Side-chain swaps in a minibinder against a SocA-like Panacea domain

A tyrosine at the end of a helix marks the site considered here on the target, an antitoxin SocA-like Panacea domain-containing protein. A 92-residue minibinder is modelled against it. The structures are predictions, and every statement about binding is inferred from them, with nothing measured.

Target sequence: MHDARNIANILVRKAAEDGNTLTPMQLLKLVYIAHGWMLGLYGVPLIRNPIQAWKFGPVIPVLYYSIRQFRDNPVVGEIACEQNDPDLVLVETNLLEQIYAQYGGKSGIALSNLTHKEGSPWDRVFDEERYGVVIPNDIIQEHYAQLAE

Starting binder: SNAEFARYIRSPGAKSVSAFARFDNDQLARAARAILEEVLRRVRRGKGSARTPEQRREKAEEILRLLEQVARAGDDREELERLLEAAIALLD

Predicted structure:
Amino acid sequence: MHDARNIANILVRKAAEDGNTLTPMQLLKLVYIAHGWMLGLYGVPLIRNPIQAWKFGPVIPVLYYSIRQFRDNPVVGEIACEQNDPDLVLVETNLLEQIYAQYGGKSGIALSNLTHKEGSPWDRVFDEERYGVVIPNDIIQEHYAQLAE
Amino acid sequence: SNAEFARYIRSPGAKSVSAFARFDNDQLARAARAILEEVLRRVRRGKGSARTPEQRREKAEEILRLLEQVARAGDDREELERLLEAAIALLD
């Protein structure tokens, strides 16, 4: 398992190789979507960090607080992370490449809409009276396994 | 579609046990179970080579036996790798 900030750095580097950039909203959603597909396809979490149901969709708080200073501008530079994660295995690297190819060109708003629509893992746990509820990995896995069918 | 995306991700890089090298035993077991469950869903929906209801039932029983072996493998890495390889082969 990896820290979400280290996964986000991989995605930023992939965008830079294409001459592109990613905003904080894009990064938050891309990391969440990658985690969802890893669970749905292989039952294995990609990130170790909790994912919370916020008013406007799923959020990874450790990543959010690391990149929120960019607001809606491109994330520039390396996101600081003191976690010494293991190298990605080939299946994880292949997943991230395909997540970037499929989703990396979508706007932050489009990615947000995908992840908080009716029936999503966010929708199943979100409660206006209990902000910041953790979205369980088993709910995320079930959703993405159904999408893979 | 999402199913086409899933199939594309699972293609050449994930069709070998070597793509899962350096997964720990729990990760290997999870991957083998997830793939076998997908194969089971395909068989039950009438997809694949099992054309008759009896053939589908026999195939489903084979997959269920493999799932039981995954659950019982514990820390036997060679067994887990063999089961993952079998799961990948059945997904084709």

That tyrosine, target Tyr42, meets the binder's second helix and the loop before it. The loop also runs along target residues 87 to 92, while the first helix lies across target Trp37, Leu41 and Gln98. All swaps are in the binder, and each candidate is compared with the baseline, the best design up to that point.

(1) Arginine 22 to glycine alters a loop residue that rests against target Asp87 and hydrogen-bonds to the backbone of target Leu88. The candidate is predicted to bind more strongly than the baseline. Gly22 gives up both contacts and only grazes target Val89, so the contacts do not explain the gain. Glycine allows backbone angles that other residues resist, which may let the loop settle more comfortably. The swap is carried forward.

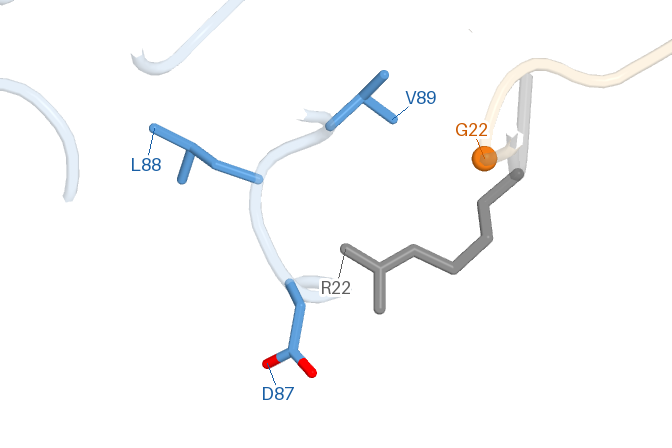
Arginine 22 to glycine beside target Asp87, Leu88 and Val89, with the old side chain in gray, the new residue in orange and target residues in blue. These views use one predicted model apiece and draw its polar contacts as dashes; the text counts only contacts that most of the models share.

(2) Alanine 19 to serine adds a hydroxyl to a loop residue that touches target Leu90 and shares a backbone hydrogen bond with target Val91. This candidate is expected to be about as able to bind as the baseline. Ser19 keeps both interactions, probably because a bond between backbones asks little of a small side chain. The baseline is unchanged.

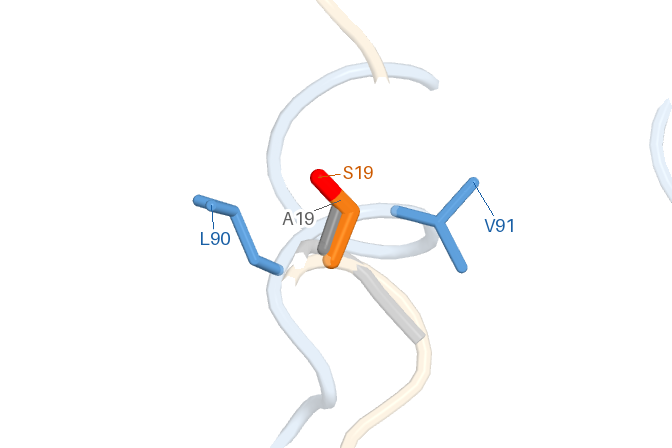
Alanine 19 to serine, with target Leu90 and Val91.

(3) Arginine 45 to asparagine shortens a second-helix residue that lies against target Glu149 and forms a salt bridge with it. The computed hold on the target is neither appreciably tighter nor looser. Asn45 is uncharged and scarcely reaches the glutamate. The bridge seems to be worth little, as is common where water competes for both charges. Arg45 stays.

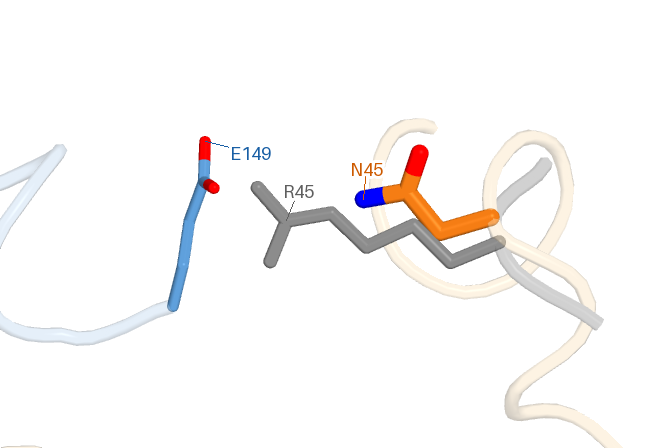
Arginine 45 to asparagine, with target Glu149.

(4) Glutamine 27 to leucine puts a hydrocarbon in place of the second-helix amide that contacts target Val44. The swap makes predicted binding weaker. Leu27 still meets the valine, but binder Arg30 loses its contacts with target Gly43 and Val44. The branched leucine may disturb its neighbour one turn along the helix, offsetting any benefit from pairing two nonpolar side chains. Gln27 is retained.

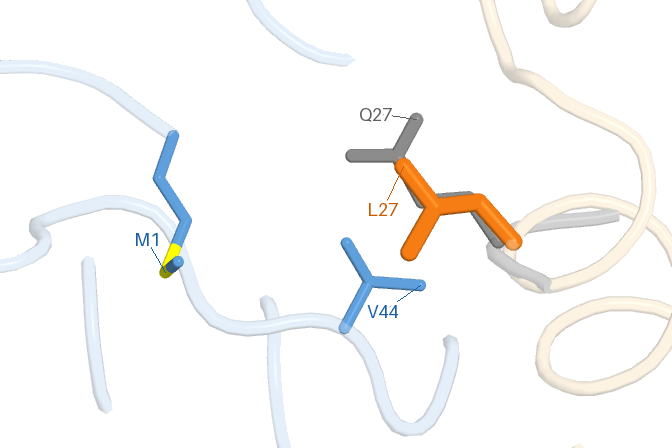
Glutamine 27 to leucine, with target Met1 and Val44.

(5) This candidate combines phenylalanine 5 to isoleucine, alanine 19 to leucine and phenylalanine 23 to glutamine. On the first helix, Phe5 sits among target Trp37, Ile99, Gln102 and Tyr103. In the loop, Ala19 adjoins target Leu90 and Val91, and Phe23 contacts target Met38, Val44, Val89, Val91 and Glu92. Together the swaps lower predicted affinity sharply. The binder cannot be placed reliably, so no new contacts can be described. Removing two rings from largely nonpolar patches is a plausible cause, although no single swap can be blamed. None is kept.

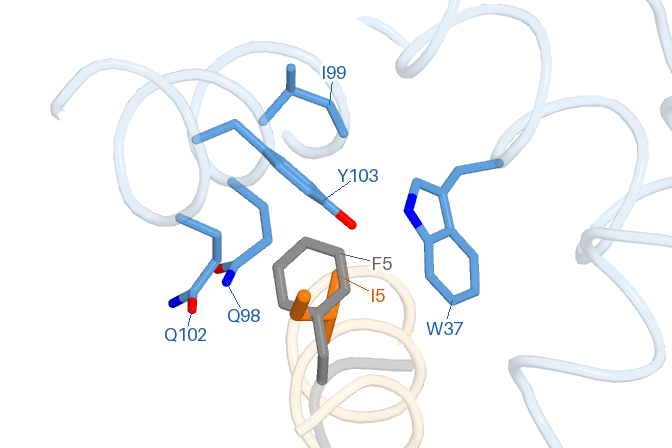
Phenylalanine 5 to isoleucine, with target Trp37, Gln98, Ile99, Gln102 and Tyr103.

(6) Isoleucine 35 to threonine changes a second-helix residue that leans on target Tyr42. Swapping in threonine is expected to leave a weaker binder. Thr35 makes no consistent contact with the target. Smaller and more polar than isoleucine, it probably fails to cover the tyrosine ring. The baseline keeps Ile35.

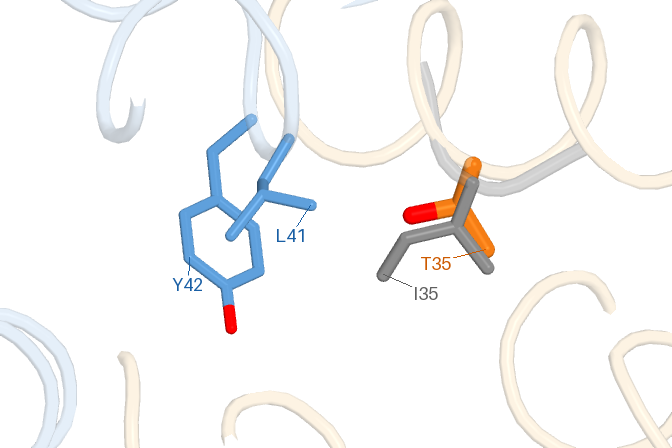
Isoleucine 35 to threonine, with target Leu41 and Tyr42.

(7) Glutamate 38 to asparagine replaces a second-helix acid that only brushes target Ala148 and Glu149. As modelled, the candidate binds more strongly than the baseline. Asn38 hydrogen-bonds to the backbone of target Gly40. Elsewhere, binder Asn2 gains a hydrogen bond to target Tyr103, binder Phe5 and Ala19 gain contacts with target Leu95 and Val91 respectively, and binder Phe23 loses touch with target Glu92. The amide can donate a hydrogen bond where the carboxylate cannot, and removing a negative charge near target Glu149 may also relieve repulsion. This candidate becomes the baseline.

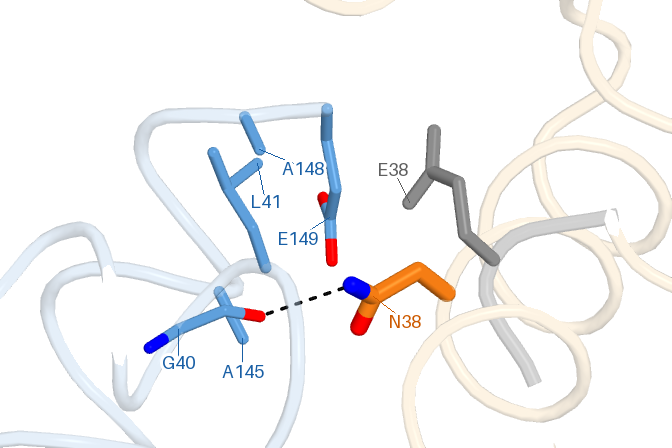
Glutamate 38 to asparagine, with target Gly40, Leu41, Ala145, Ala148 and Glu149.

(8) Glutamate 4 to alanine trims a first-helix residue in marginal contact with target Gln102. The swap is predicted to leave the design about as able to bind as before. Ala4 has no lasting contact with the target, and the glutamate apparently offers little to lose. The swap is not adopted.

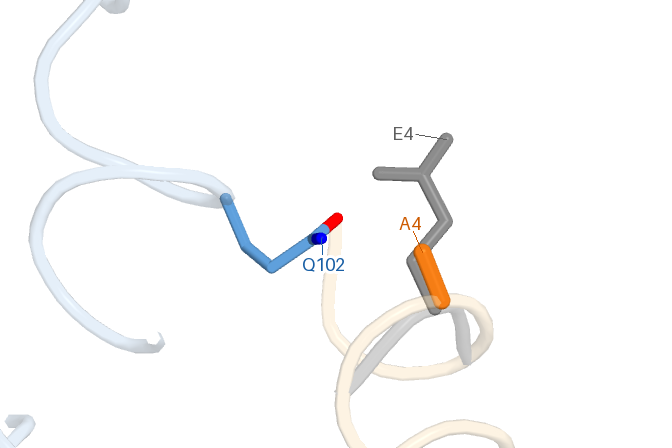
Glutamate 4 to alanine, with target Gln102.

(9) Phenylalanine 5 to arginine comes with arginine 41 to methionine and arginine 42 to histidine. In the baseline, Phe5 is surrounded by target Trp37, Leu41, Leu95, Gln98, Ile99, Gln102 and Tyr103. Both second-helix arginines touch target Glu149, Arg41 through a salt bridge and Arg42 through a hydrogen bond to its backbone. The modelled hold on the target is looser. The binder shifts, and its Arg5, Met41 and His42 merely skim target Gln102, Ala145 and Glu149 respectively. Binder Asn2 also parts from target Trp37 and Tyr103, and binder Ala6 from target Ala148. A charge probably suits the nonpolar surroundings of position 5 poorly, but the loss of the two arginines may contribute. The baseline stands.

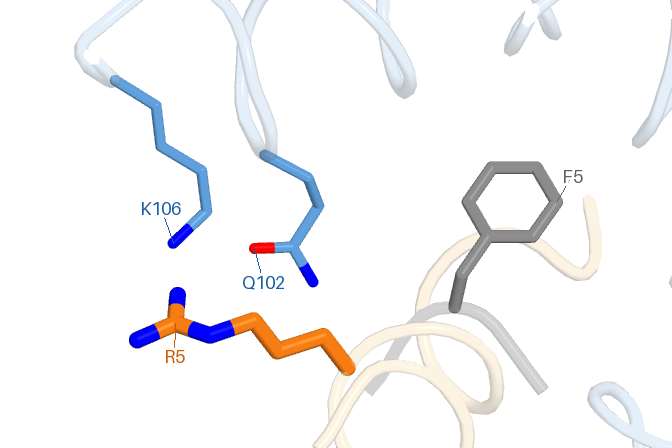
Phenylalanine 5 to arginine, with the old binder laid onto the new pose beside target Gln102 and Lys106.

(10) Phenylalanine 23 to isoleucine changes only the loop residue that spans target Met38, Val44, Val89 and Val91. It makes computed binding weaker. Of those four residues, Ile23 reaches only Val89. Nonpolar character alone appears insufficient, and the length and breadth of a ring are probably needed to bridge this patch. Phe23 remains.

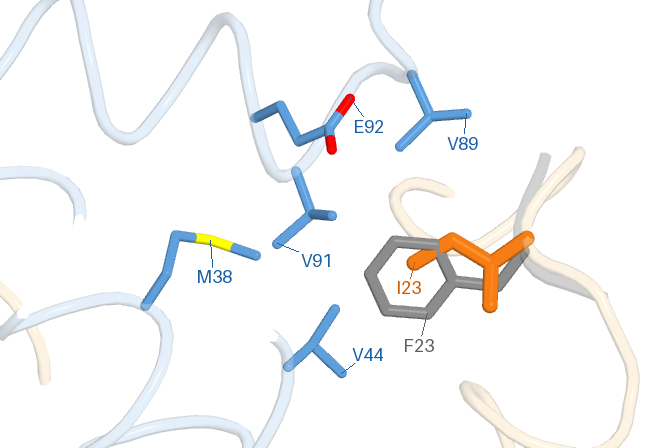
Phenylalanine 23 to isoleucine, with target Met38, Val44, Val89, Val91 and Glu92.

(11) Tyrosine 8 to arginine, arginine 10 to glutamine and lysine 15 to glutamine are made together. On the first helix, Tyr8 rests on target Gln98 and Arg10 hydrogen-bonds to the backbone of target Ala148, while Lys15 in the loop has no regular partner on the target. The combination raises predicted affinity. Arg8 hydrogen-bonds to target Gln98 and Gln102, Gln10 lies against target Leu41, and Gln15 both touches and hydrogen-bonds to target Tyr42. Binder Ala3 gains a backbone hydrogen bond with target Leu147, and binder Ala6 and Ile9 meet target Trp37 and Gln98 respectively. The links from binder Asn2 to target Tyr103 and from binder Phe5 to target Leu95 are lost. The new hydrogen bonds around the nonpolar contacts may account for the gain, but the credit cannot be divided among the swaps. All three are carried forward.

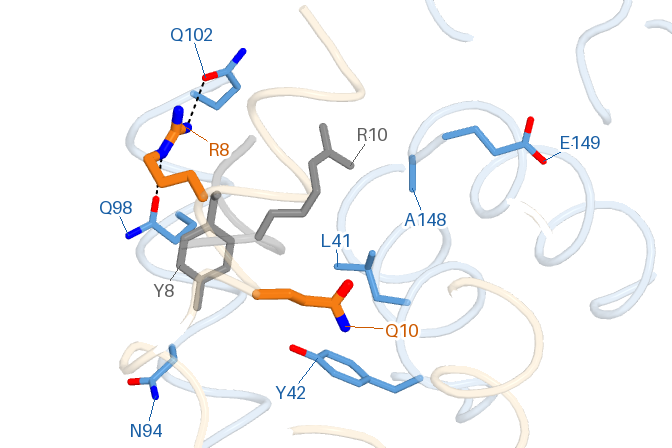
Tyrosine 8 to arginine and arginine 10 to glutamine, with target Leu41, Tyr42, Asn94, Gln98, Gln102, Ala148 and Glu149.

(12) Phenylalanine 23 to tyrosine is combined with glutamate 58 to arginine and lysine 59 to arginine. Phe23 now contacts target Val44, Val89, Val91 and Glu92, whereas the other two, on the third helix, have no sustained target contact. Swapping these in is expected to give a roughly equally good binder. Tyr23 covers the same residues, reaches target Met38 and hydrogen-bonds to target Glu92, and neither arginine engages the target. Binder Gln10 gains packing against target Tyr42 as binder Gln15 loses it, and binder Arg30 leaves target Val44. Keeping the ring probably preserves the fit, though the extra hydrogen bond brings no evident net gain in this combination. The baseline is unchanged.

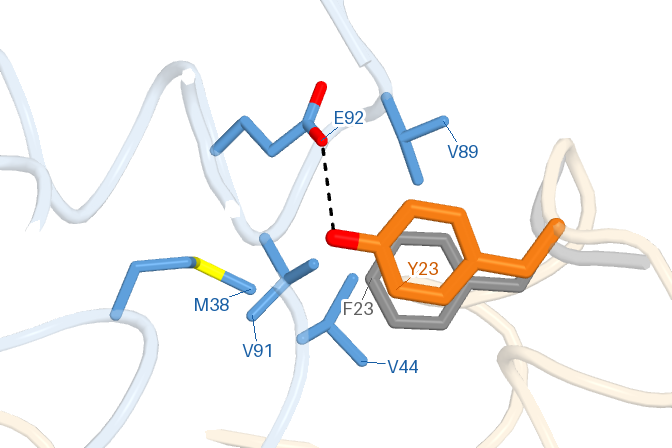
Phenylalanine 23 to tyrosine, with target Met38, Val44, Val89, Val91 and Glu92.

(13) This candidate carries alanine 6 to arginine, phenylalanine 20 to histidine and arginine 41 to glycine. Ala6 in the first helix fits against target Trp37 and Ala148, Phe20 in the loop touches target Tyr42 and Val91, and Arg41 forms a salt bridge with target Glu149. The candidate is predicted to bind less strongly than the baseline. Arg6 trades target Trp37 for Leu41 and bonds to the backbone of target Ala148, His20 retains only target Val91, and Gly41 has no stable contact. Binder Arg42 and Lys47 pick up target Glu149, but binder Ala3 loses its bond to target Leu147, and binder Ala19 and Phe23 no longer pack against target Val91. Crowding at position 6, a smaller and more polar ring at 20, and a helix loosened by glycine could each contribute. None of the swaps is kept.

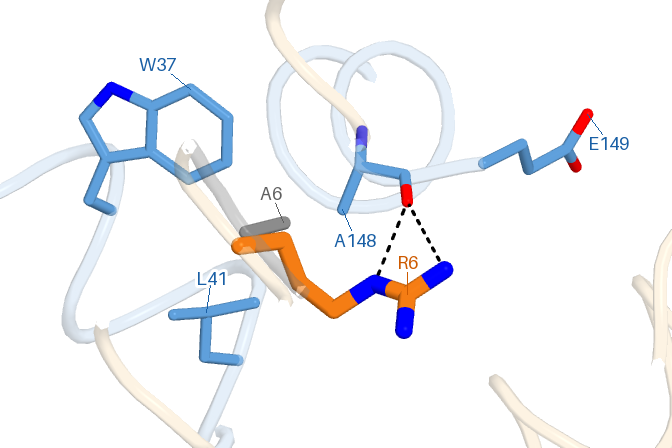
Alanine 6 to arginine, with target Trp37, Leu41, Ala148 and Glu149.

(14) Glutamine 10 to leucine makes a first-helix neighbour of target Leu41 nonpolar. It makes essentially no difference to predicted binding. Leu10 keeps that contact, while binder Asn38 moves its hydrogen bond from the backbone of target Gly40 to that of target Ala148. Binder Arg30 and Arg42 gain contacts with target Gly43 and Glu149, and binder Ala3 and Phe5 lose those with target Leu147 and Tyr103, respectively. These exchanges seem to balance, and either side chain may supply enough surface at position 10. Gln10 stays.

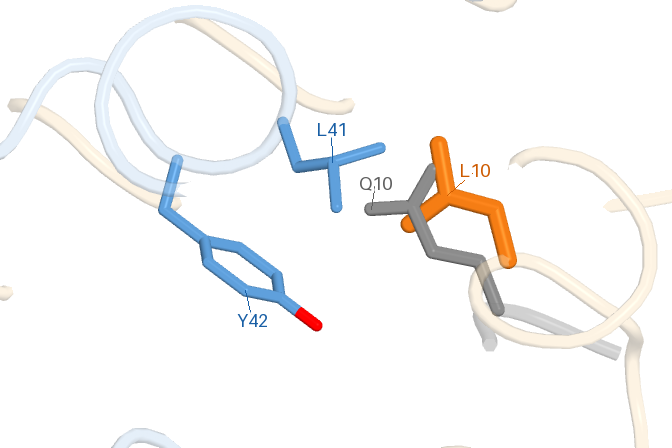
Glutamine 10 to leucine, with target Leu41 and Tyr42.

(15) Alanine 19 to aspartate puts a charge on the loop residue that touches target Leu90 and Val91 and bonds to the backbone of the latter. The swap keeps computed affinity about the same. Asp19 preserves that bond and the contact with target Leu90, adds a backbone hydrogen bond with the leucine, and stops packing against the valine. As with serine, the main chain appears to do most of the work. Ala19 is retained.

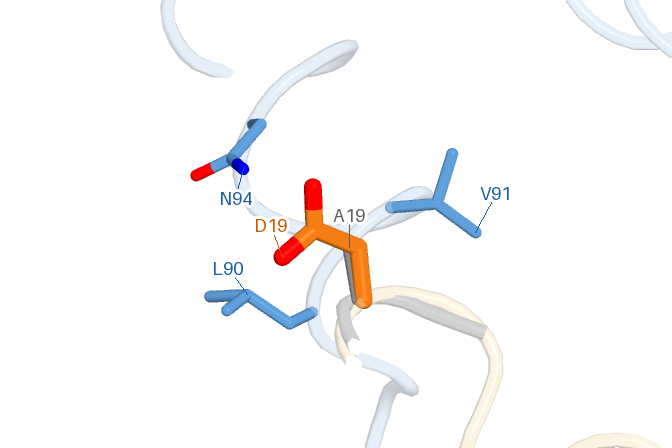
Alanine 19 to aspartate, with target Leu90, Val91 and Asn94.

(16) Arginine 30 to isoleucine replaces a second-helix residue lying on target Val44. Swapping in isoleucine is predicted to leave a binder of much the same strength. Ile30 contacts target Gly43 as well as Val44, but binder Ala31 loses its backbone hydrogen bond with target Tyr42, and binder Phe23 its contact with target Glu92. The small gain in packing may be cancelled by these losses. Arg30 stays.

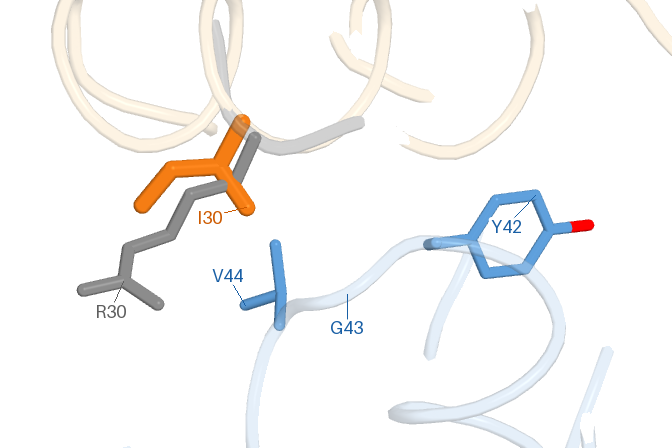
Arginine 30 to isoleucine, with target Tyr42, Gly43 and Val44.

The best design overall is candidate 11, which carries tyrosine 8 to arginine, arginine 10 to glutamine, lysine 15 to glutamine, arginine 22 to glycine and glutamate 38 to asparagine. It is predicted to bind far better than the starting design, and its interface is modelled with confidence.

Final binder: SNAEFARRIQSPGAQSVSAFAGFDNDQLARAARAILENVLRRVRRGKGSARTPEQRREKAEEILRLLEQVARAGDDREELERLLEAAIALLD

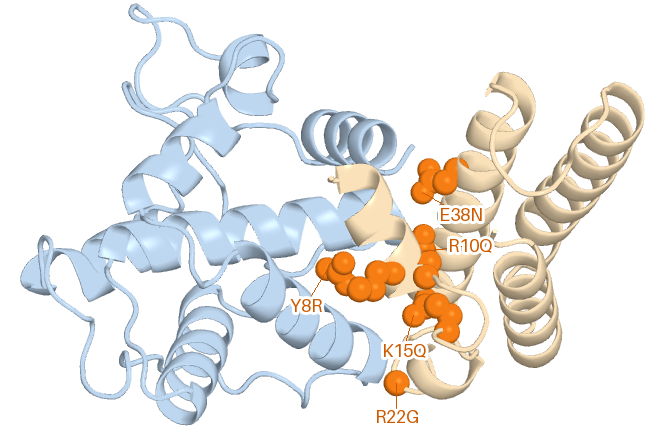
The final complex, with the target in pale blue, the binder in pale orange and the side chains that differ from the start as orange spheres.

The predictions favor a binder that covers three largely nonpolar areas. Binder position 23 suits an aromatic ring over target Val44, Val89 and Val91. Binder Ile35, joined by Phe20, supplies nonpolar bulk against target Tyr42. Binder Phe5 lies among target Trp37, Ile99 and Tyr103, with a small alanine beside it at position 6. The evidence for positions 23 and 35 includes single swaps, whereas that for 5, 6 and 20 comes only from combinations.

Around these areas, the predictions favor glycine at binder position 22, glutamine at 27, asparagine at 38, and Arg8, Gln10 and Gln15 as a set. Binder position 19 pairs with the target backbone and accepts alanine, serine or aspartate, and positions 4, 10, 30 and 45 each tolerate a quite different side chain. The predictions argue against removing the phenylalanine rings, making position 35 smaller and polar, placing leucine at 27, or leaving an acid at 38 near target Glu149.